Loop and helix contacts in a minibinder for adenylylsulfate kinase

The target is adenylylsulfate kinase from Burkholderiaceae, an enzyme of sulfate activation. Its binding site combines the edge of a beta sheet, the nonpolar face of a neighbouring helix and a leucine-rich C-terminal tail.

Target sequence: MKQRGRAIVMIQGLPGSGKTTLARMLLDLIPTASWVNADFVRDNINRDLTFSFVHRIEHARRMAEIANLTLNYGANDHCIVDFVCPTTETRRAFLGAAKYPVYTVFMNTITADESRFADTRKMYEVPTDYAFRVSGYKTAQELRDVARTIHLVLLSRSPSLSLTKLRRSL

Starting binder: SEIERELAELERQLAEVNREMDEALEANSNPAARNPNAPVHIDLDGLDDDPMEPFFDRLLELYLRRVAIEARIRELVARLQ

Here is the predicted structure of the unmutated complex.
């Protein structure tokens, strides 16, 4: 019996950077993954929260707890999370609440779309701590290759078979 | 028994493959940008470039070897029932 290697993949970056596209590609590759999409959570679960600085911190904390829930009590081995997570404080809130290893993906694919969500772009801090960085414009095929590489790294980091534990499960 | 000896050898092979996988991941990680909960740092900027293809191919080769070793171990353990 294989040990469960549960982890969170947190895809962050500016609006329009391809976070949701990459998330969908990872979901296609990982049938045991859950998905915590920030737009869905804001529209349906966190309707009490605005986009204020304080509420963005609380939103990040709740996003991590939803991810924890999907990994605690289900068959899911991975949770894919996609949201902007624009500041050091929001990243700290997510990482502090997460109960599983977090592989952060920094989507560094756009540099100049100032016509979209100007308030978010003004507060955005470029992260310096991530598991993966994706830079420059990516075609759909290039993003699929990114997804395949992320998936392979996750598989490689999952616990391998323990003979002792396998023999006990007979 | 013969099965127990083969299992011992497969365990050695599994440990070696896992060490090689850790080495490949470490060689492509930047320790200065570590995430404490996931201590890898891999730039995916050049995946369509020659320098990144060897990393993916090497890691895939190692992962497939691990899967094969694990499958053989499961088969032999089932025979011990």
């Amino acid at each position: 019996m294989k040990q469960r290697g549960r982890a969170i993949v947190m895809i962050q970056g500016l609006p329009g950077s391809g976070k949701t596209t990459l998330a969908r590609m990872l979901l296609d590759l990982i049938p045991t993954a859950s998905w915590v999409n920030a737009d869905f959570v804001r529209d349906n679960i966190n309707r009490d929260l605005t986009f204020s600085f304080v509420h963005r911190i609380e939103h990040a904390r709740r996003m991590a707890e939803i991810a924890n829930l999907t990994l605690n009590y289900g068959a899911n081995d991975h949770c894919i999370v996609d949201f902007v997570c624009p500041t050091t404080e929001t990243r700290r809130a997510f990482l502090g609440a997460a109960k599983y290893p977090v592989y952060t993906v920094f989507m560094n694919t756009i540099t100049a779309d100032e016509s979209r969500f100007a308030d978010t772009r003004k507060m955005y801090e470029v992260p310096t701590d991530y598991a993966f960085r994706v830079s420059g414009y990516k075609t759909a095929q290039e993003l699929r290759d990114v997804a395949r590489t992320i998936h392979l790294v996750l598989l490689s980091r999952s616990p391998s078979l323990s003979l002792t534990k396998l023999r006990r499960s007979l | 028994s013969e099965i127990e000896r083969e299992l011992a050898e497969l365990e050695r092979q599994l440990a070696e493959v896992n060490r090689e996988m850790d080495e490949a991941l470490e060689a492509n990680s930047n320790p200065a940008a570590r995430n404490p909960n996931a201590p890898v740092h891999i730039d995916l900027d050049g995946l369509d470039d020659d320098p990144m293809e060897p990393f993916f191919d090497r890691l895939l080769e190692l992962y497939l070897r691990r899967v094969a070793i694990e499958a053989r171990i499961r088969e032999l353990v089932a025979r011990l029932q």

Every structure and outcome here is computed, and none rests on a binding measurement. The binder has 81 residues, and all higher numbers below belong to the target. Its two helices lie against the target's helix and tail, while the long loop between them follows the sheet edge. Each round applies its swaps to the parent, the best design so far.

1. D43->Q/L44->N is expected to bind about as well as the parent. Binder D43 gives up a salt bridge with target R133, and position 44 loses its packing among F132, V134, V146, T149 and I150. N44 keeps the backbone hydrogen bond to R133, which suggests that the main chain matters more here than either side chain.

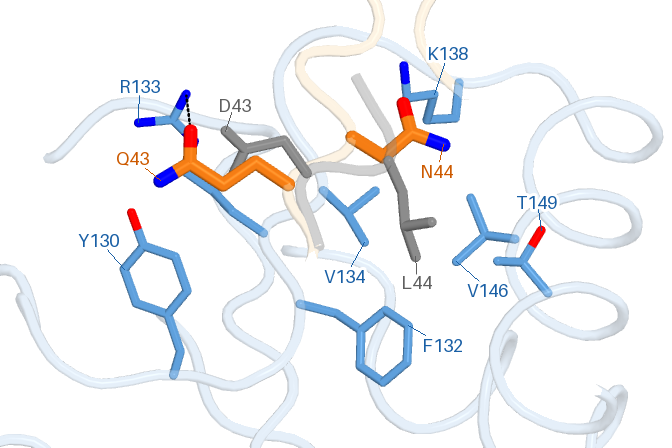
D43->Q/L44->N near target F132, R133 and V146, with old side chains in gray, new ones in orange and target residues in blue. Each close-up shows one of several predicted models, with close polar atoms joined by dashes; the text goes by what most predictions agree on, which may be fewer bonds.

2. With A38->M/V40->P/F55->H/L80->W, the design is expected to be a weaker binder. P40 loses the valine's contacts with target Y103, A131 and R157, and the more polar H55 leaves T149 and V153. Neither M38 nor W80 finds a firm contact. Lost packing is a plausible cause, though no swap is isolated.

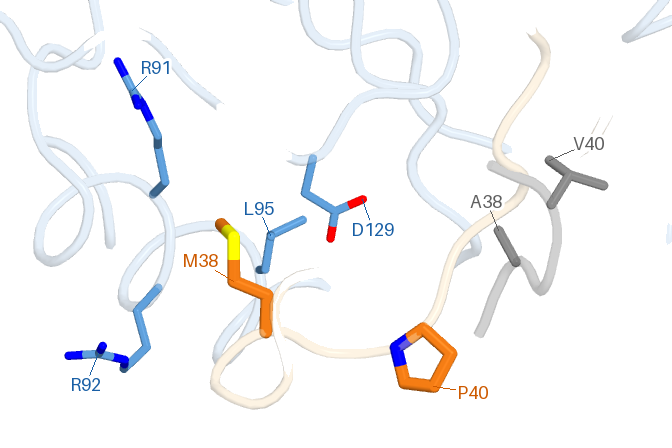
A38->M/V40->P with target R91, R92, L95 and D129, the old binder laid onto the new pose.

3. A33->V/V40->L/L47->R/I73->V is expected to be a much weaker binder. Charged R47 abandons target V146, and the binder shifts, bringing V33 onto L152 and V153. L40 and V73 also gain neighbours, but binder M21 and L25 lose their original ones. The new packing apparently does not repay the disturbance.

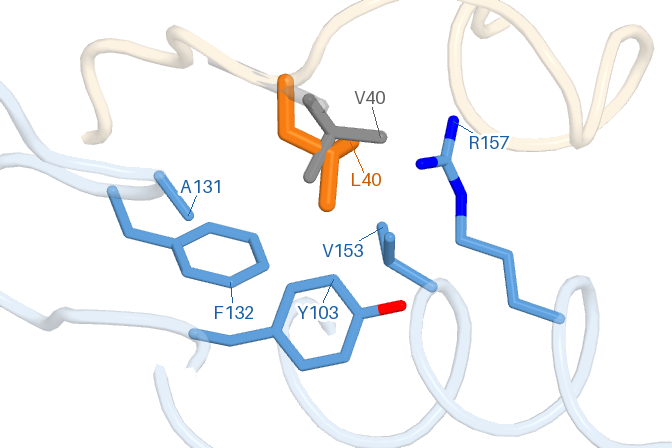
V40->L beside target Y103, A131, V153 and R157.

4. L14->Q/N18->P/N37->M/V40->Q also yields what is expected to be a much weaker binder. Q14 gains a hydrogen bond to the backbone of target L161, but P18 loses the one to S160, and M37 and Q40 only graze the surface. Proline lacks a backbone NH and may also strain the first helix.

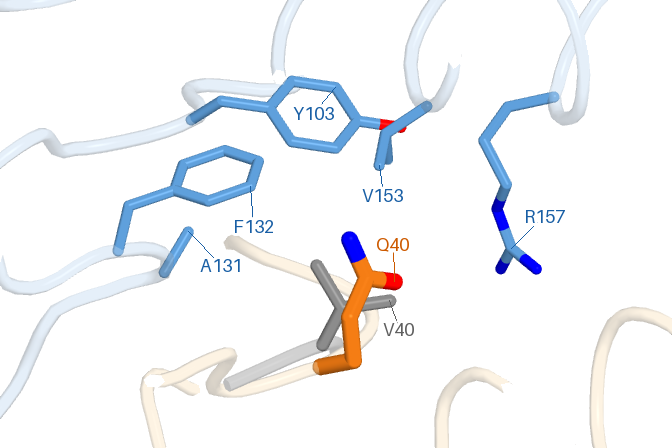
V40->Q beside target Y103, A131 and R157.

5. I42->L/D45->P/L60->H/L80->E leaves predicted binding essentially unchanged. L42 still pairs with the target strand, and H60 still rests on L152. P45 loses the aspartate's polar links to R133 and S135, while E80 gains a salt bridge with R167. These changes may cancel, or each may matter little.

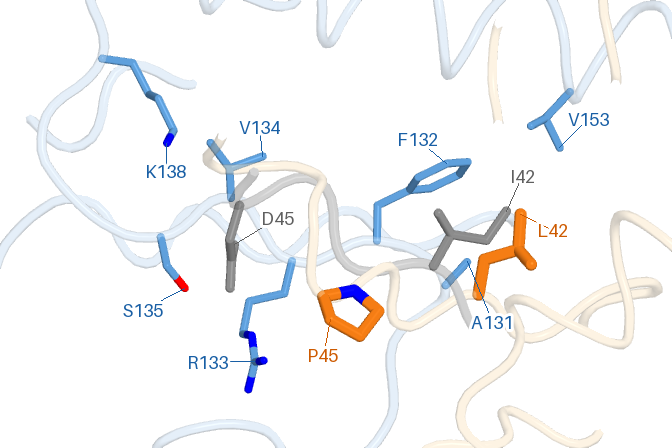
I42->L/D45->P along target A131 to S135.

6. For A32->E/D43->Q, binding is expected to match the parent's. E32 merely brushes target T128, and Q43 again drops the bridge to R133, which appears dispensable. Binder V40 also loses Y103 and R157 without evident cost, so those contacts alone are unlikely to explain rounds 2 and 4.

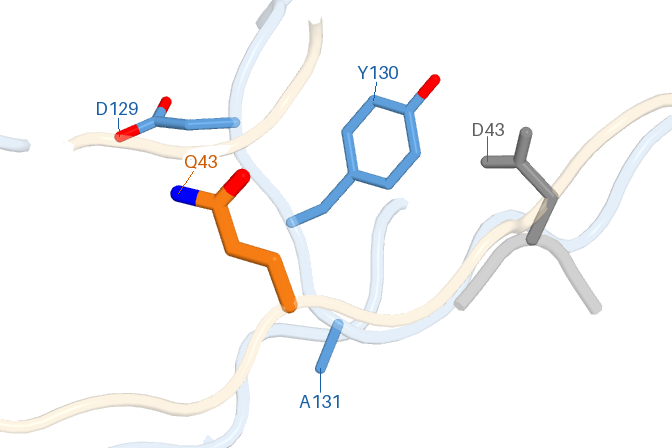
D43->Q with target D129, Y130 and A131, the old binder laid onto the new pose.

7. H41->F/L47->F/E70->Q/I73->T is expected to be a weaker binder. Both phenylalanines keep their predecessors' packing, and the visible losses lie along the target's tail. Q70 no longer hydrogen-bonds to the L161 backbone, the smaller T73 leaves that leucine, and binder E4 loses its salt bridge with R167.

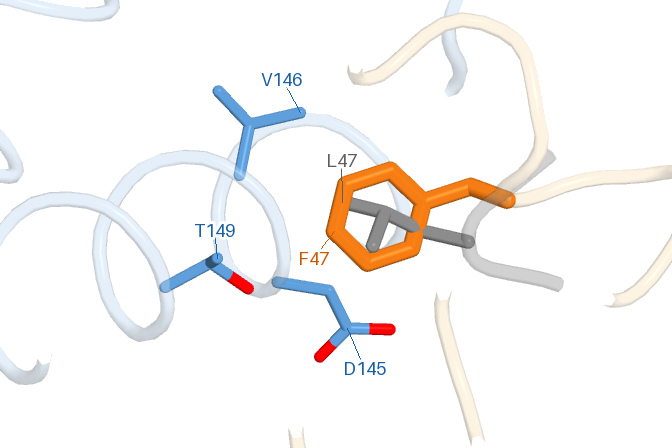
L47->F near target D145, V146 and T149.

8. From L47->N/D48->H/E70->R/L80->Y, a weaker binder is again expected. H48 removes a negative charge near target E142, but N47 loses V146 and Y80 makes no lasting contact. R70 lies against S160 and L161 without the glutamate's hydrogen bond, probably because an arginine side chain cannot accept one from a backbone NH.

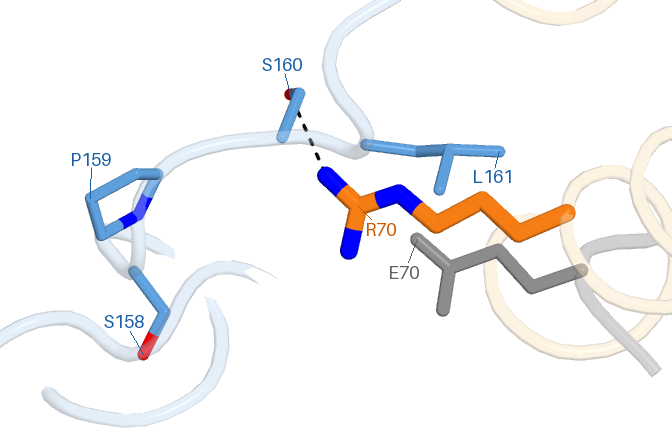
E70->R beside target S158 to L161.

9. A33->N/N35->D/D43->Q/L44->S is expected to be neither stronger nor weaker as a binder. N33 bonds to the backbone of target T128 and takes over the D129 contact that position 35 loses. Q43 rests on R133. S44, like N44 earlier, sheds the leucine's packing but preserves its backbone bond.

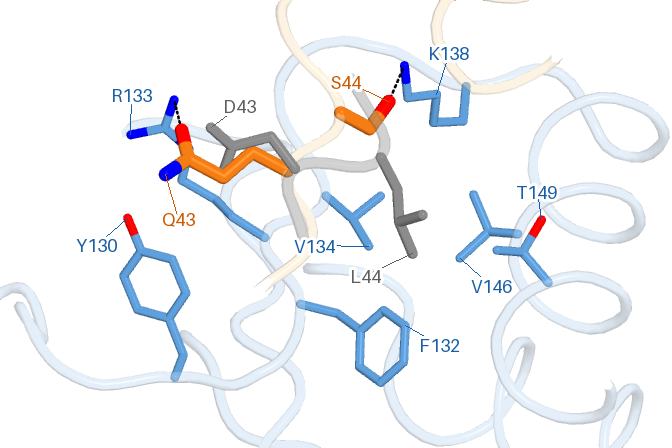
D43->Q/L44->S near target F132, R133 and V146.

10. I42->V/D43->Q/L44->N/D49->Y is expected to be a stronger binder, and it becomes the parent. The pose shifts and the loop changes register. Y49, replacing an aspartate with no stable contact, pairs its backbone with target R133 and lies against K138, D145 and V146. V42 moves from that strand to L95, Q43 pairs with V102, and N44 is left with only glancing contacts. Binder H41 now bonds to the backbones of L95 and A98. Since the swaps at 43 and 44 are neutral in round 1, the gain presumably needs V42, Y49 or both.

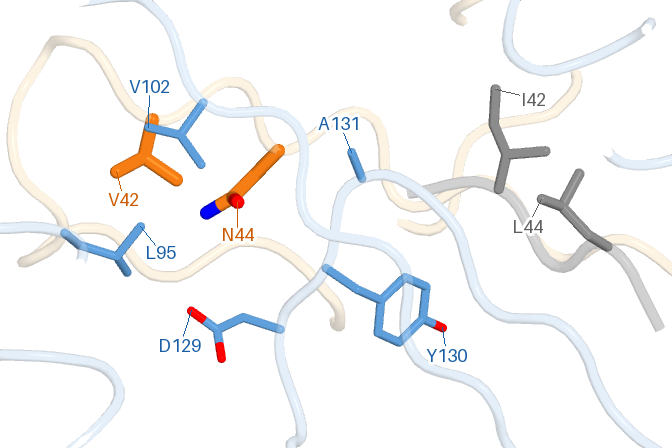
I42->V/L44->N with target L95, V102 and D129 to A131, the old binder laid onto the new pose.

11. Against this new parent, P39->R/V42->I/D45->N/Q81->A is expected to be a weaker binder. R39, like the proline, only skims target L95, but I42 loses its packing there. Neutral N45 gives up the salt bridge that the relocated D45 makes with R157, and the short A81 no longer reaches L170. Any of these losses could contribute.

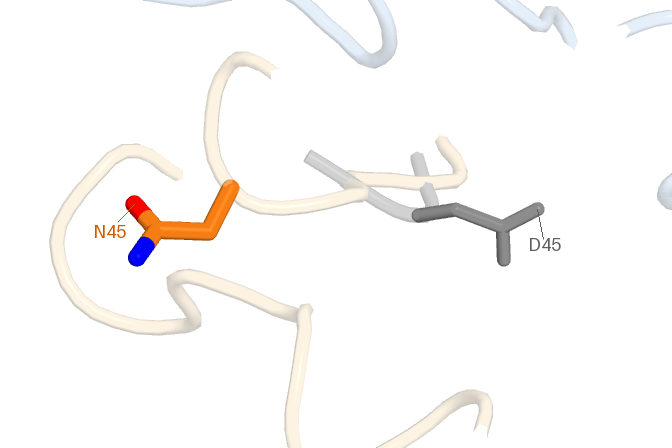
D45->N, the old binder laid onto the new pose, with no target residue close enough to draw.

12. F56->E/E70->F is expected to be a much weaker binder. It cannot be placed reliably on the target, so only the parent's contacts offer clues. There, F56 covers target R148, T149 and L152, and E70 bonds to the L161 backbone. The swaps would put a charge on a largely nonpolar patch and remove a hydrogen-bond acceptor.

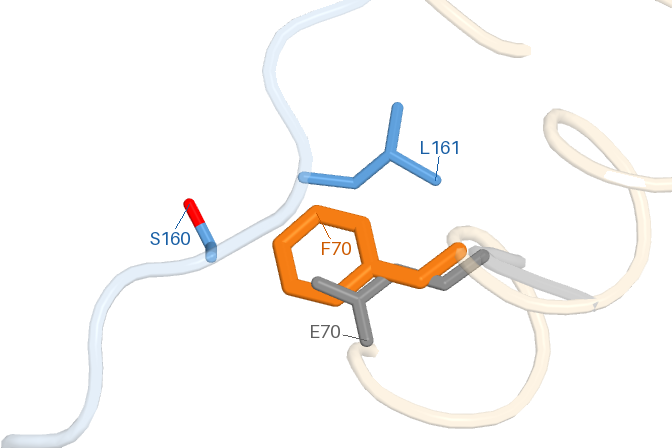
E70->F with target S160 and L161, the variant laid onto the parent's pose.

13. With E11->R/H41->Y/V42->M/E70->K, a much weaker binder is expected, and its position on the target is uncertain. In the parent, E11 touches target L163, H41 and V42 engage the region around L95, and E70 holds L161. Charge reversals beside the tail or added bulk in the loop could be responsible.

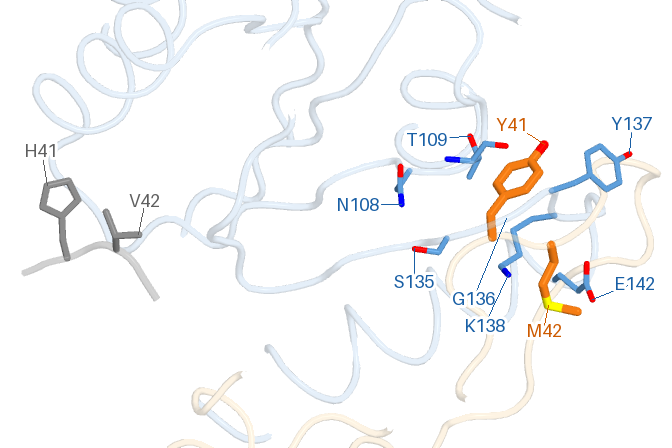
H41->Y/V42->M with target N108, T109 and S135 to K138, the variant laid onto the parent's pose.

14. D45->F/Y49->T is expected to be a stronger binder and is carried forward. F45 trades the salt bridge with target R157 for broad packing against Y103, A131, F132, V153 and R157 itself. T49 keeps the backbone pairing with R133, adds a side-chain hydrogen bond to that backbone, and touches F132 and V146. Either swap may drive the gain, and the tyrosine ring at 49 is evidently not required.

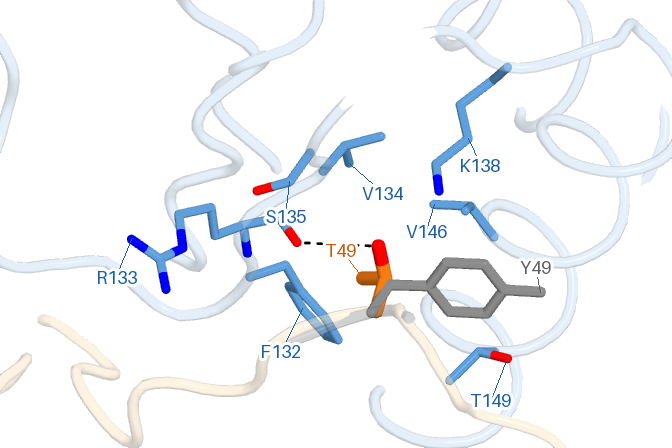
Y49->T beside target F132, R133 and V146.

15. L25->K/N44->Q/L47->R/I73->D is expected to be a much weaker binder, with no trustworthy model of the complex. In the parent, L25, L47 and I73 lie against target R157, F132 and L161 respectively, and N44 bonds to D129. Placing charges at these packing positions probably does the harm, though the longer Q44 may also contribute.

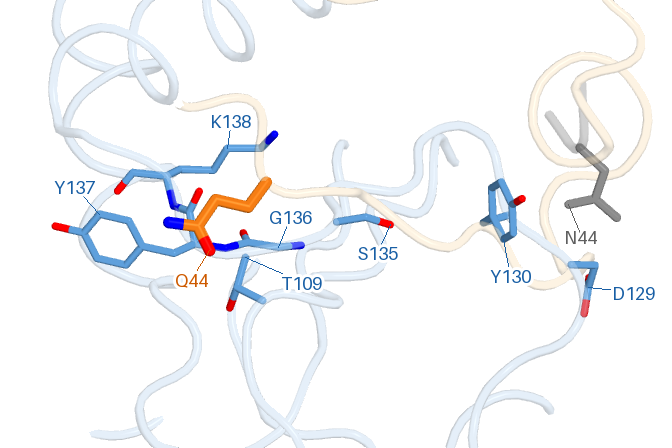
N44->Q with target D129, Y130 and S135 to K138, the variant laid onto the parent's pose.

The best design is that of round 14, which carries I42->V/D43->Q/L44->N/D45->F/D49->T. It is expected to be a much stronger binder than the start, and its interface is predicted with confidence.

Final binder: SEIERELAELERQLAEVNREMDEALEANSNPAARNPNAPVHVQNFGLDTDPMEPFFDRLLELYLRRVAIEARIRELVARLQ

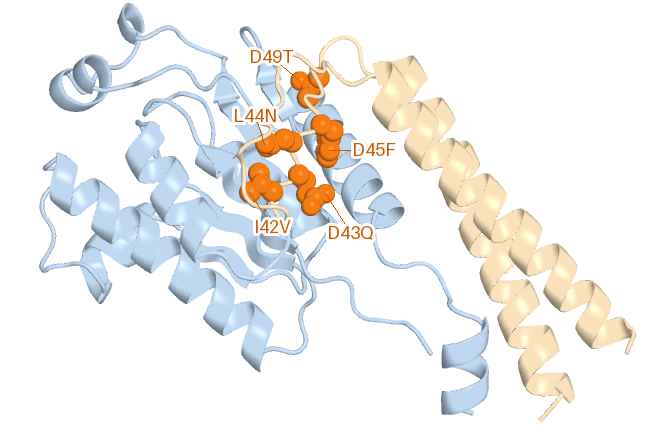
The final complex, with the target in pale blue, the binder in pale orange and side chains that differ from the start as orange spheres.

Along the target's sheet, the predictions favor a loop that pairs backbone to backbone, with binder H41 and Q43 on V102 and residues 46, 47 and 49 along Y130 to R133. In this register they favor an aromatic ring at 45 between target Y103 and V153, together with a small hydroxyl-bearing residue at 49. Valine at 42 and leucine at 47 supply nonpolar packing.

On the target's helix and tail, they favor keeping the starting contacts: aromatic or aliphatic side chains at binder 55, 56, 59 and 63 over T149, L152 and V153, and aliphatic ones at 73 and 77 against the tail's leucines. Binder R66 and E70 provide hydrogen bonds to the target backbone. Every variant that replaces L47, E70 or I73 is predicted to bind more weakly, although always alongside other swaps. With that same caveat, the predictions argue against charges at nonpolar packing positions, proline within the first helix and loss of the carboxylate at 70.